Designing an antibody against muconolactone delta-isomerase

The surface this antibody covers runs from the end of a helix, through a short loop and onto neighbouring strands, mixing acidic side chains with exposed backbone and hydrophobic patches. It belongs to muconolactone delta-isomerase from Sphingomonadaceae. Every structure and binding outcome here is a computed prediction, not an experimental finding.

The target sequence: MDFMVEMEIGVPPDLDAETLADLTRRERERAVEIFEAGDFFQQVWVVPGQRSRIMICSAADAKELHETFQSLPAFPWCRFKVSPLIGQAPGAPICPVD

The starting antibody variable domains: VH: QVQLKQSGPGLVQPSQSLSITCTVSGFIYNNLNVHWVRQSPGKGLEWLGLIALNGYTKYSPAFISRLSISEDNSKSQVFFKMNSLQADDTAIYFCARGPRGGGHASFAYWGQGTSVTVSS VL: DIVMTQSQKFMSTTVGDRVSITCKASQNVDNYLAWYQQKPGQSPKLLIYSASTRYTGVPDRFTGSGSGTDFTLTISNMQSEDLADYFCQQGYGSAPWTFGGGTKLEIK

Modelled complex:
């Protein structure tokens, strides 16, 4: 299944610099593992001016999608808005009238 | 359906370079996520390196000094180049790709293989 | 590197039998374990990923089990087309990912 995912992150503002650096390092490492492992991240965009991402993700189902996001160290401070996607055949109307 | 097709020479002289092209078709998002794996009688299956989203590359430490992987997204092609080949580099070289999703490194789609012999 | 060990290089079987192929990792790999089938002159084919998830089109007679360090591929009701080499592969953490040495199924 394919999903459009909007992610925002807001870490606690009172994290000390060492704790924030460690979280950032662990987050980058886990994100790289997911990139390397398979076709989970199909597209990832930075949204200018925001601490956010827009993504196209692939997973077997919503449970696998959720568990993959839970594996990110920063997950407790992320909000995800998930939209499941289905493909549209060529020639189908963009706005279905029925 | 995802398909991987390989091309490149099968016979290589010692100390020469090996070049293989992997052409990927049947995917939607123009994301060339390709791994390279070789198979030899002495060492079996070995992971060599990858290219992933936005051209990110990683190489096995054993090959990092002589391996480069690159892409041309407009042609859906991944290029494998390995320098300074020796006799023990004789193997079948595969390009491979994970299943959609999967959650960990696994390889659902494989090229047909390129049989490479390093003559002595 | 994580060493993947398939202790039996060869196994004899007959059509209709139940066969179990084992794979041991040198350290914990959670359930990040794949199984492949390979016939002579062919590329590997993915059978199982995530230790127990059957890949699309794989017959239900193929069952993967285990977690951590000890894994098993079971073939129930062995068919003649199942005579092949079988490899495990760990997909844990970052590259490099490593393969077992293989187990060849042969006719008894």
């Amino acid at each position: 299944m394919d999903f459009m995912v909007e992610m925002e992150i807001g870490v606690p503002p009172d994290l000390d610099a060492e704790t924030l650096a460690d979280l950032t390092r662990r987050e980058r490492e886990r994100a790289v593992e997911i990139f390397e492992a398979g076709d989970f991240f199909q597209q990832v965009w930075v949204v200018p001016g925001q601490r956010s991402r827009i993504m196209i993700c692939s997973a077997a189902d919503a449970k696998e999608l959720h568990e993959t996001f839970q594996s990110l160290p920063a997950f407790p401070w992320c909000r995800f808005k998930v939209s499941p996607l289905i493909g549209q055949a060529p020639g189908a109307p963009i706005c279905p009238v029925d | 359906q995802v398909q991987l097709k390989q091309s490149g020479p099968g016979l290589v002289q010692p100390s020469q370079s090996l070049s293989i092209t992997c052409t990927v078709s049947g995917f939607i998002y123009n994301n060339l996520n390709v791994h390279w794996v070789r198979q030899s009688p002495g060492k079996g299956l070995e992971w060599l390196g990858l290219i992933a989203l936005n051209g990110y590359t990683k190489y096995s430490p054993a090959f990092i000094s002589r391996l480069s992987i690159s892409e041309d997204n407009s042609k859906s092609q991944v290029f494998f180049k390995m320098n300074s080949l020796q006799a023990d580099d004789t193997a079948i070289y595969f390009c491979a790709r994970g299943p959609r999703g999967g959650g960990h490194a696994s390889f659902a789609y494989w090229g047909q293989g390129t049989s490479v012999t390093v003559s002595s | 590197d994580i060493v993947m060990t398939q202790s039996q290089k060869f196994m004899s079987t007959t059509v209709g039998d139940r066969v179990s192929i084992t794979c041991k990792a040198s350290q914990n790999v959670d359930n990040y374990l794949a199984w492949y089938q390979q016939k002579p002159g062919q590329s590997p084919k993915l059978l199982i990923y995530s230790a127990s998830t059957r890949y699309t089109g794989v017959p239900d007679r193929f069952t993967g089990s285990g977690s951590g360090t000890d894994f098993t591929l079971t073939i129930s009701n062995m068919q003649s087309e199942d005579l092949a080499d079988y490899f495990c592969q760990q997909g844990y953490g970052s590259a490099p990912w490593t393969f077992g040495g293989g187990t060849k199924l042969e006719i008894k």

Numbering is sequential along each chain. At the start, target Glu36 is surrounded by heavy-chain Leu50, Tyr56 and Lys58 and light-chain Trp97, while heavy-chain Arg97 and Arg100 pair with target Asp39 and Asp2, respectively. Each design makes three swaps in the parent, the best design so far, so no swap alone can claim the outcome.

Would swapping heavy-chain Tyr29 to His and Lys58 to Leu, with light-chain Tyr49 to His, hurt binding? Yes, it is predicted to hurt badly, and the parent stays. Heavy-chain Tyr29 lies against target Asp2, Gln42 and Ile56, and Lys58 makes a salt bridge to target Glu36 that leucine cannot. The new complex cannot be modelled reliably, so blaming those sites is an inference.

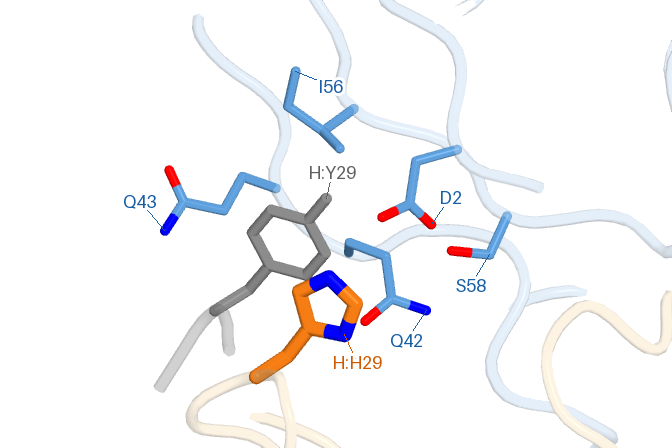
Heavy-chain Tyr29 to His near target Asp2, Gln42 and Ile56, with the old side chain gray, the new orange and target residues blue. Only one of the repeated predictions is pictured each time, with dashes for its possible hydrogen bonds; the text counts only contacts that most of the models share.

Assuming we build heavy-chain Asn31 to Asp and Arg97 to Gln, with light-chain Ser94 to Arg, would it beat the parent? Probably not; it is predicted to fall short. Its placement is uncertain, but the heavy-chain swaps remove the salt bridge to target Asp39 and add negative charge, a plausible mismatch for an acidic surface.

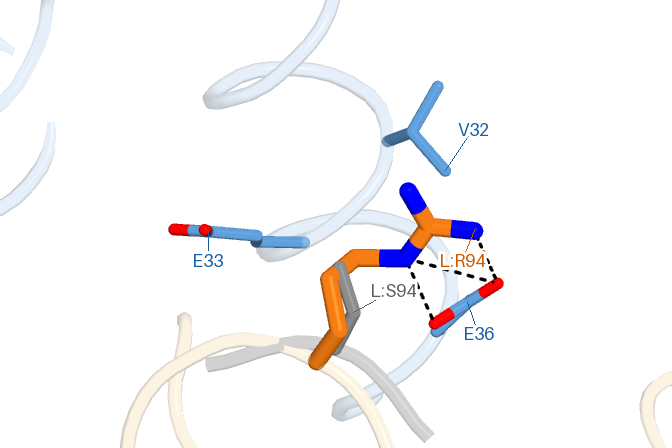
Light-chain Ser94 to Arg near target Val32, Glu33 and Glu36.

True or false: heavy-chain Tyr29 to Gln and His104 to Phe, with light-chain Trp97 to His, leave binding about the same? False; predicted binding is weaker. The design gives up two large rings, one against target Asp2, Gln42 and Ile56, the other against target Glu36. No dependable structure shows what replaces them.

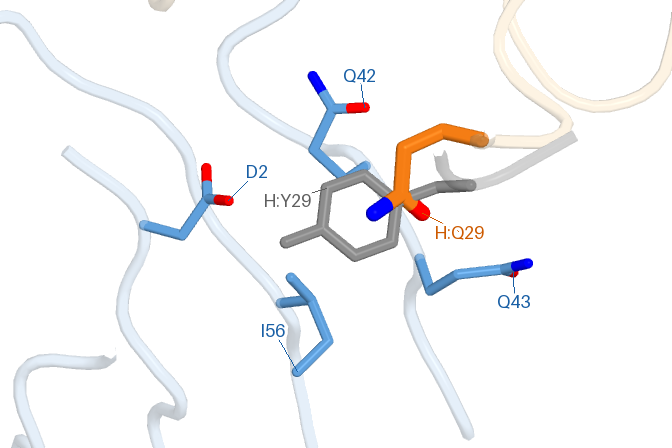
Heavy-chain Tyr29 to Gln near target Asp2, Gln42 and Ile56.

Would heavy-chain Asn31 to Tyr, Leu53 to His and Ala105 to Asp loosen the hold? Yes, the predicted loss is large. In the parent, these residues respectively hydrogen-bond to the backbone of target Phe41, cover target Phe35 and touch target Ala37. Polar replacements may suit the latter two poorly, though the new arrangement is unresolved.

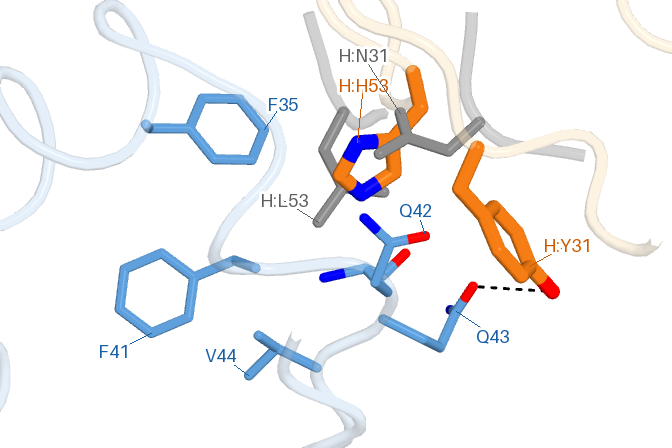
Heavy-chain Leu53 to His and Asn31 to Tyr near target Phe35, Phe41 and Gln42.

If we make heavy-chain Ala52 to Leu, His104 to Arg and Ala105 to Gly, do we beat the parent? Most likely, yes; predicted binding improves, and this becomes the parent. The leucine reaches target Phe35 and Glu36, and the glycine forms a backbone hydrogen bond with target Ala37. The arginine also rests on that alanine, though near the like charge of target Arg30. The closer fit seems to outweigh lost contacts with target Gly38 and Gln42.

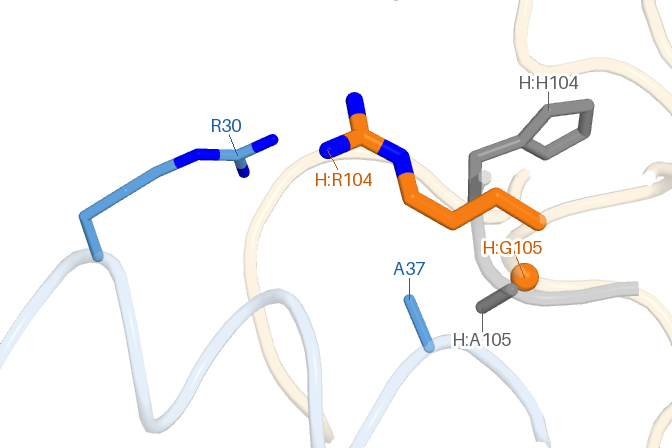
Heavy-chain His104 to Arg and Ala105 to Gly near target Root-adjacent residues Arg30 and Ala37.

Is it true that heavy-chain Tyr56 to Leu, Gly101 to Ser and Gly105 to Ser make little difference? No, the design is predicted to bind worse. The serines add contact with target Ala59 and keep the bond to target Ala37. Leucine, however, loses the tyrosine's hydrogen bond and packing with target Glu36, a likely cost.

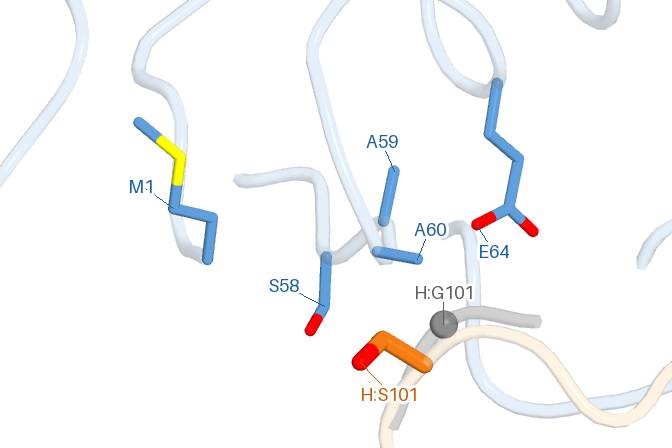
Heavy-chain Gly101 to Ser near target Ser58, Ala59 and Glu64.

Would heavy-chain Tyr29 to Asp, Tyr56 to Phe and Gly101 to Val do harm? Yes, a great deal by prediction. With no trustworthy structure, we can only reason from the parent: the aspartate would face the like charge of target Asp2, and phenylalanine lacks the hydroxyl that bonds to target Glu36.

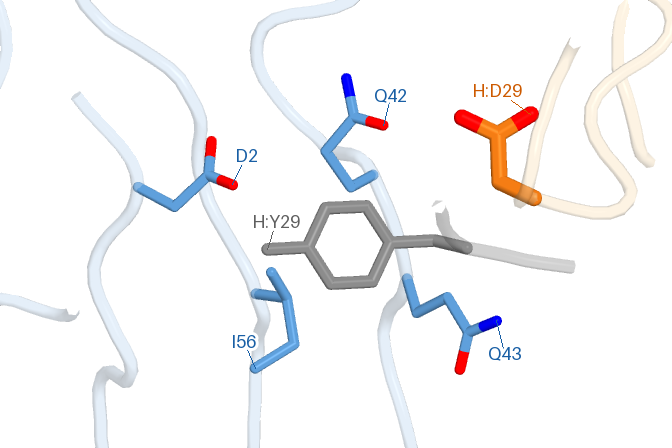
Heavy-chain Tyr29 to Asp near target Asp2, Gln42 and Ile56.

Would a design with heavy-chain Leu52 to Phe, Leu53 to Asn and Tyr56 to Arg outdo the parent? Probably not; it is expected to fall far short. Both leucines cover target Phe35 and the tyrosine holds target Glu36, so one loop's fit is disturbed throughout. Arginine might pair with the glutamate, but the geometry is too uncertain to say.

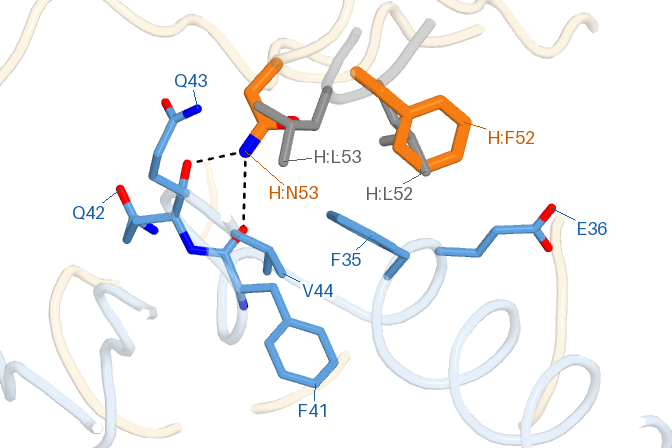
Heavy-chain Leu53 to Asn and Leu52 to Phe near target Phe35, Glu36 and Gln43.

True or false: heavy-chain Pro99 to Gln, with light-chain Gly93 to Lys and Trp97 to Phe, merely matches the parent? False; it is predicted to bind better and becomes the parent. Glutamine, which has the backbone NH that proline lacks, makes a backbone hydrogen bond with target Asp39. The lysine lies against target Glu33, where its charge may help, and the phenylalanine keeps a ring on target Glu36 while letting go of Ala37.

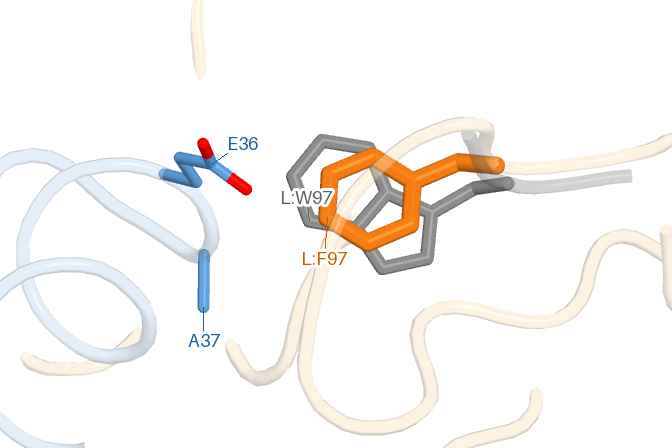
Light-chain Trp97 to Phe near target Glu36 and Ala37.

Would heavy-chain Arg100 to Leu, Gly101 to Lys and Ser106 to Lys hurt? Yes, binding is predicted to weaken. The arginine's salt bridge to target Asp2 disappears, as do the glycine's backbone bonds to target Asp39 and Ser58. Neither lysine finds a firm partner, suggesting that positive charge needs the right placement.

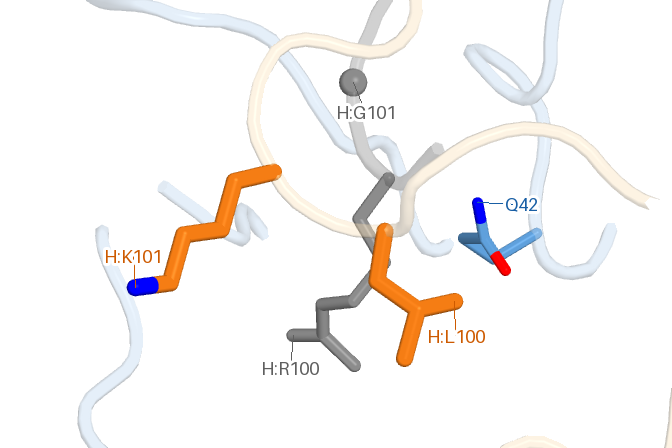
Heavy-chain Gly101 to Lys and Arg100 to Leu near target Gln42, with the old binder laid onto the new pose.

Assuming we build heavy-chain Tyr29 to Gln and Gly101 to Tyr, with light-chain Phe97 to Pro, does it win? Probably not; its computed binding is weaker. The new tyrosine spreads across target Met1, Asp2, Ser58 and Ala59, but neither the glutamine nor the proline stays in contact. One new ring apparently does not repay the two removed.

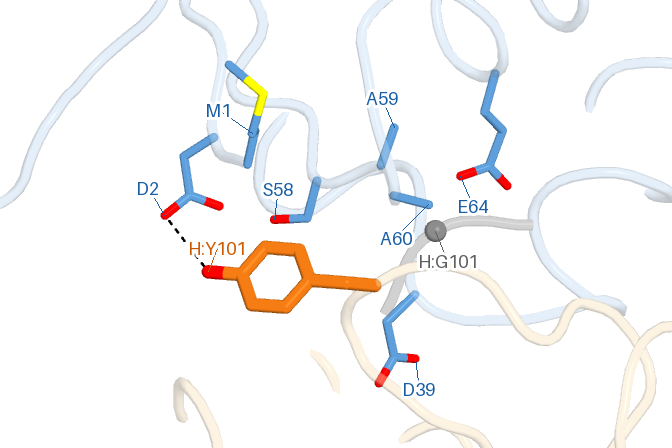
Heavy-chain Gly101 to Tyr near target Met1, Asp2, Ser58 and Ala59.

Is it true that heavy-chain Gly103 to Ile, Arg104 to Leu and Gly105 to Arg leave things even? No, predicted binding drops. The isoleucine gains contact with target Ala37 and Thr68, and the new arginine keeps the backbone bond to that alanine. It also approaches target Arg30, but an earlier improvement tolerates similar repulsion, so the contacts do not settle the cause.

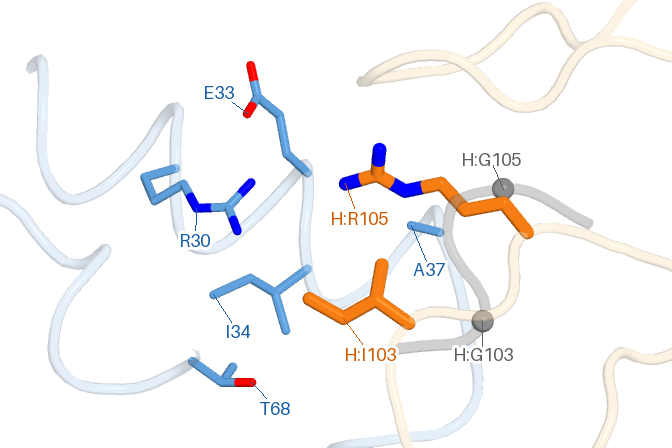
Heavy-chain Gly105 to Arg and Gly103 to Ile near target Arg30, Ala37 and Thr68.

Would heavy-chain Tyr29 to Phe and Gly98 to Phe, with light-chain Ala95 to Pro, hurt binding? No, they are actually predicted to help, and this becomes the parent. Heavy-chain Phe29 loses the hydrogen bond to target Asp2 but keeps the packing, suggesting that the ring matters more than the hydroxyl. Heavy-chain Phe98 covers target Ala37 and Gly38, whose small size allows a close approach. The proline trades a backbone hydrogen bond to target Glu36 for packing against it.

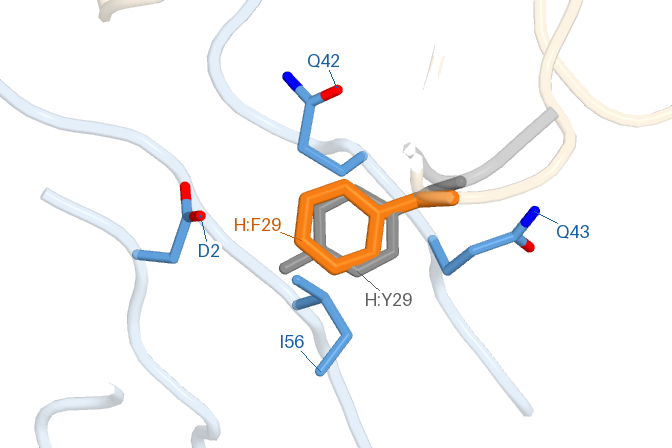
Heavy-chain Tyr29 to Phe near target Asp2, Gln42 and Ile56.

If we make heavy-chain Leu52 to Ile and Gln99 to Ser, with light-chain Lys93 to Gly, do we come out ahead? Probably not; the prediction puts us far behind. Isoleucine, branching nearer the backbone, still meets target Phe35 but misses Glu36, and the glycine only grazes target Glu33. Elsewhere, the salt bridge that heavy-chain Arg104 makes to target Glu64 in this parent is lost.

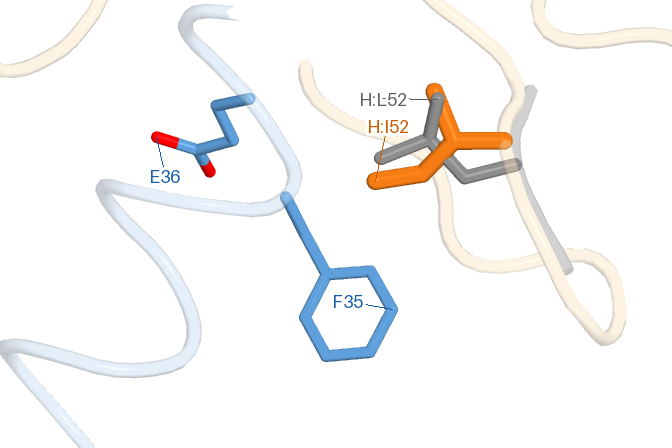
Heavy-chain Leu52 to Ile near target Phe35 and Glu36.

True or false: heavy-chain Asn30 to Leu, Arg104 to Tyr and Gly105 to Ile leave binding about equal? False; modelled binding is far worse. The leucine settles on target Gln42, Gln43 and Ile56, perhaps at the expense of heavy-chain Phe29, which loses much of its hold. The salt bridge to target Glu64 and the backbone bond to target Ala37 also go.

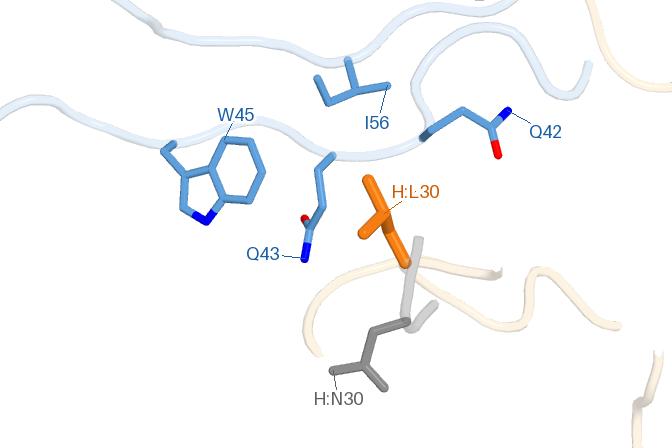
Heavy-chain Asn30 to Leu near target Gln42, Gln43 and Ile56.

Would heavy-chain Leu50 to Asn and Phe98 to Lys, with light-chain Pro95 to His, weaken binding? Yes, it is predicted to fall sharply. Much of the packing around target Glu36 comes away, including that from light-chain Phe97. The lysine bonds to the backbone of target Ala37, but the ring's cover is gone, and heavy-chain Arg97 loses its salt bridge to target Asp39.

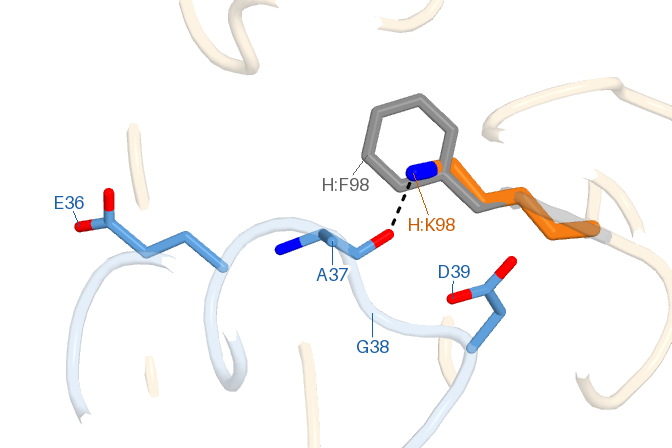
Heavy-chain Phe98 to Lys near target Ala37, Gly38 and Asp39.

Assuming we build heavy-chain Phe98 to Arg and Gln99 to Ile, with light-chain Pro95 to Lys, would it beat the parent? Probably not; it is predicted to be far weaker. The arginine lies along target Ala37 to Asp39, yet the lysine finds no lasting partner. Lost light-chain packing on target Glu36 and the broken salt bridge to target Glu64 may explain the fall.

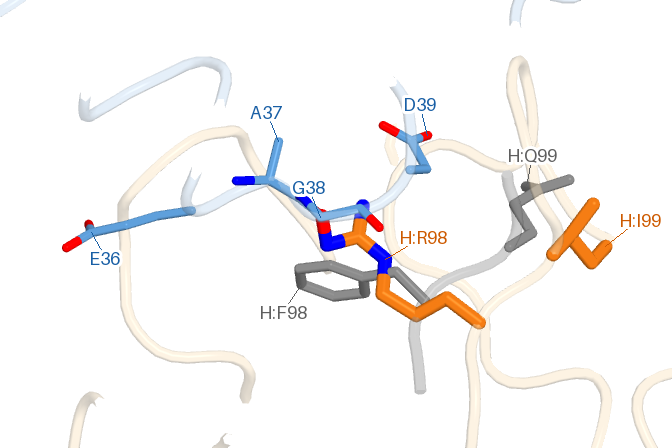
Heavy-chain Phe98 to Arg and Gln99 to Ile near target Ala37, Gly38 and Asp39.

The best design overall therefore carries heavy-chain Tyr29 to Phe, Ala52 to Leu, Gly98 to Phe, Pro99 to Gln, His104 to Arg and Ala105 to Gly, with light-chain Gly93 to Lys, Ala95 to Pro and Trp97 to Phe. It is predicted to bind far better than the start, through a confidently modelled interface.

Its sequence: VH: QVQLKQSGPGLVQPSQSLSITCTVSGFIFNNLNVHWVRQSPGKGLEWLGLILLNGYTKYSPAFISRLSISEDNSKSQVFFKMNSLQADDTAIYFCARFQRGGGRGSFAYWGQGTSVTVSS VL: DIVMTQSQKFMSTTVGDRVSITCKASQNVDNYLAWYQQKPGQSPKLLIYSASTRYTGVPDRFTGSGSGTDFTLTISNMQSEDLADYFCQQGYKSPPFTFGGGTKLEIK

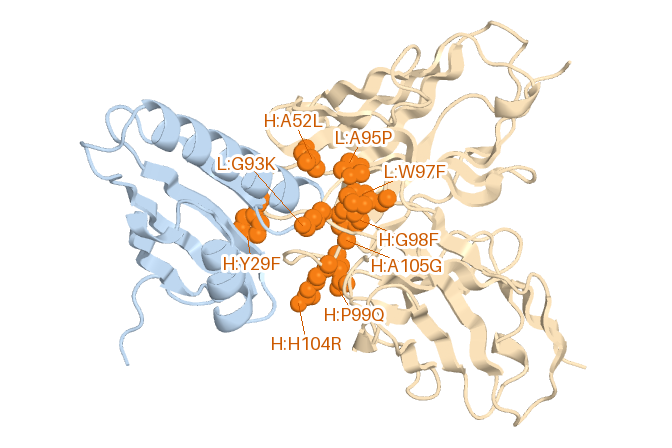
The whole final complex, with the target pale blue, the binder pale orange and side chains that differ from the start as orange spheres.

So what does this target want? The predictions favor enclosing target Glu36, with a salt bridge from heavy-chain Lys58, a hydrogen bond from heavy-chain Tyr56, and nonpolar walls from heavy-chain Leu50 and Leu52 and light-chain Pro95 and Phe97. They favor leucines at heavy-chain 52 and 53 over target Phe35, a hydrophobic ring at heavy-chain 29 against target Gln42 and Ile56, and another at heavy-chain 98 over target Ala37 and Gly38.

They also favor positive charge where it has a partner: heavy-chain Arg97, Arg100 and Arg104 meet target Asp39, Asp2 and Glu64, respectively, and light-chain Lys93 lies beside target Glu33. Glycines at heavy-chain 101 and 105 appear to suit backbone bonding to the target's loop. Although these lessons come from grouped swaps, the predictions argue against polar replacements for the packing residues, new acidic side chains, bulk at those glycines, and extra lysines with nothing to pair with.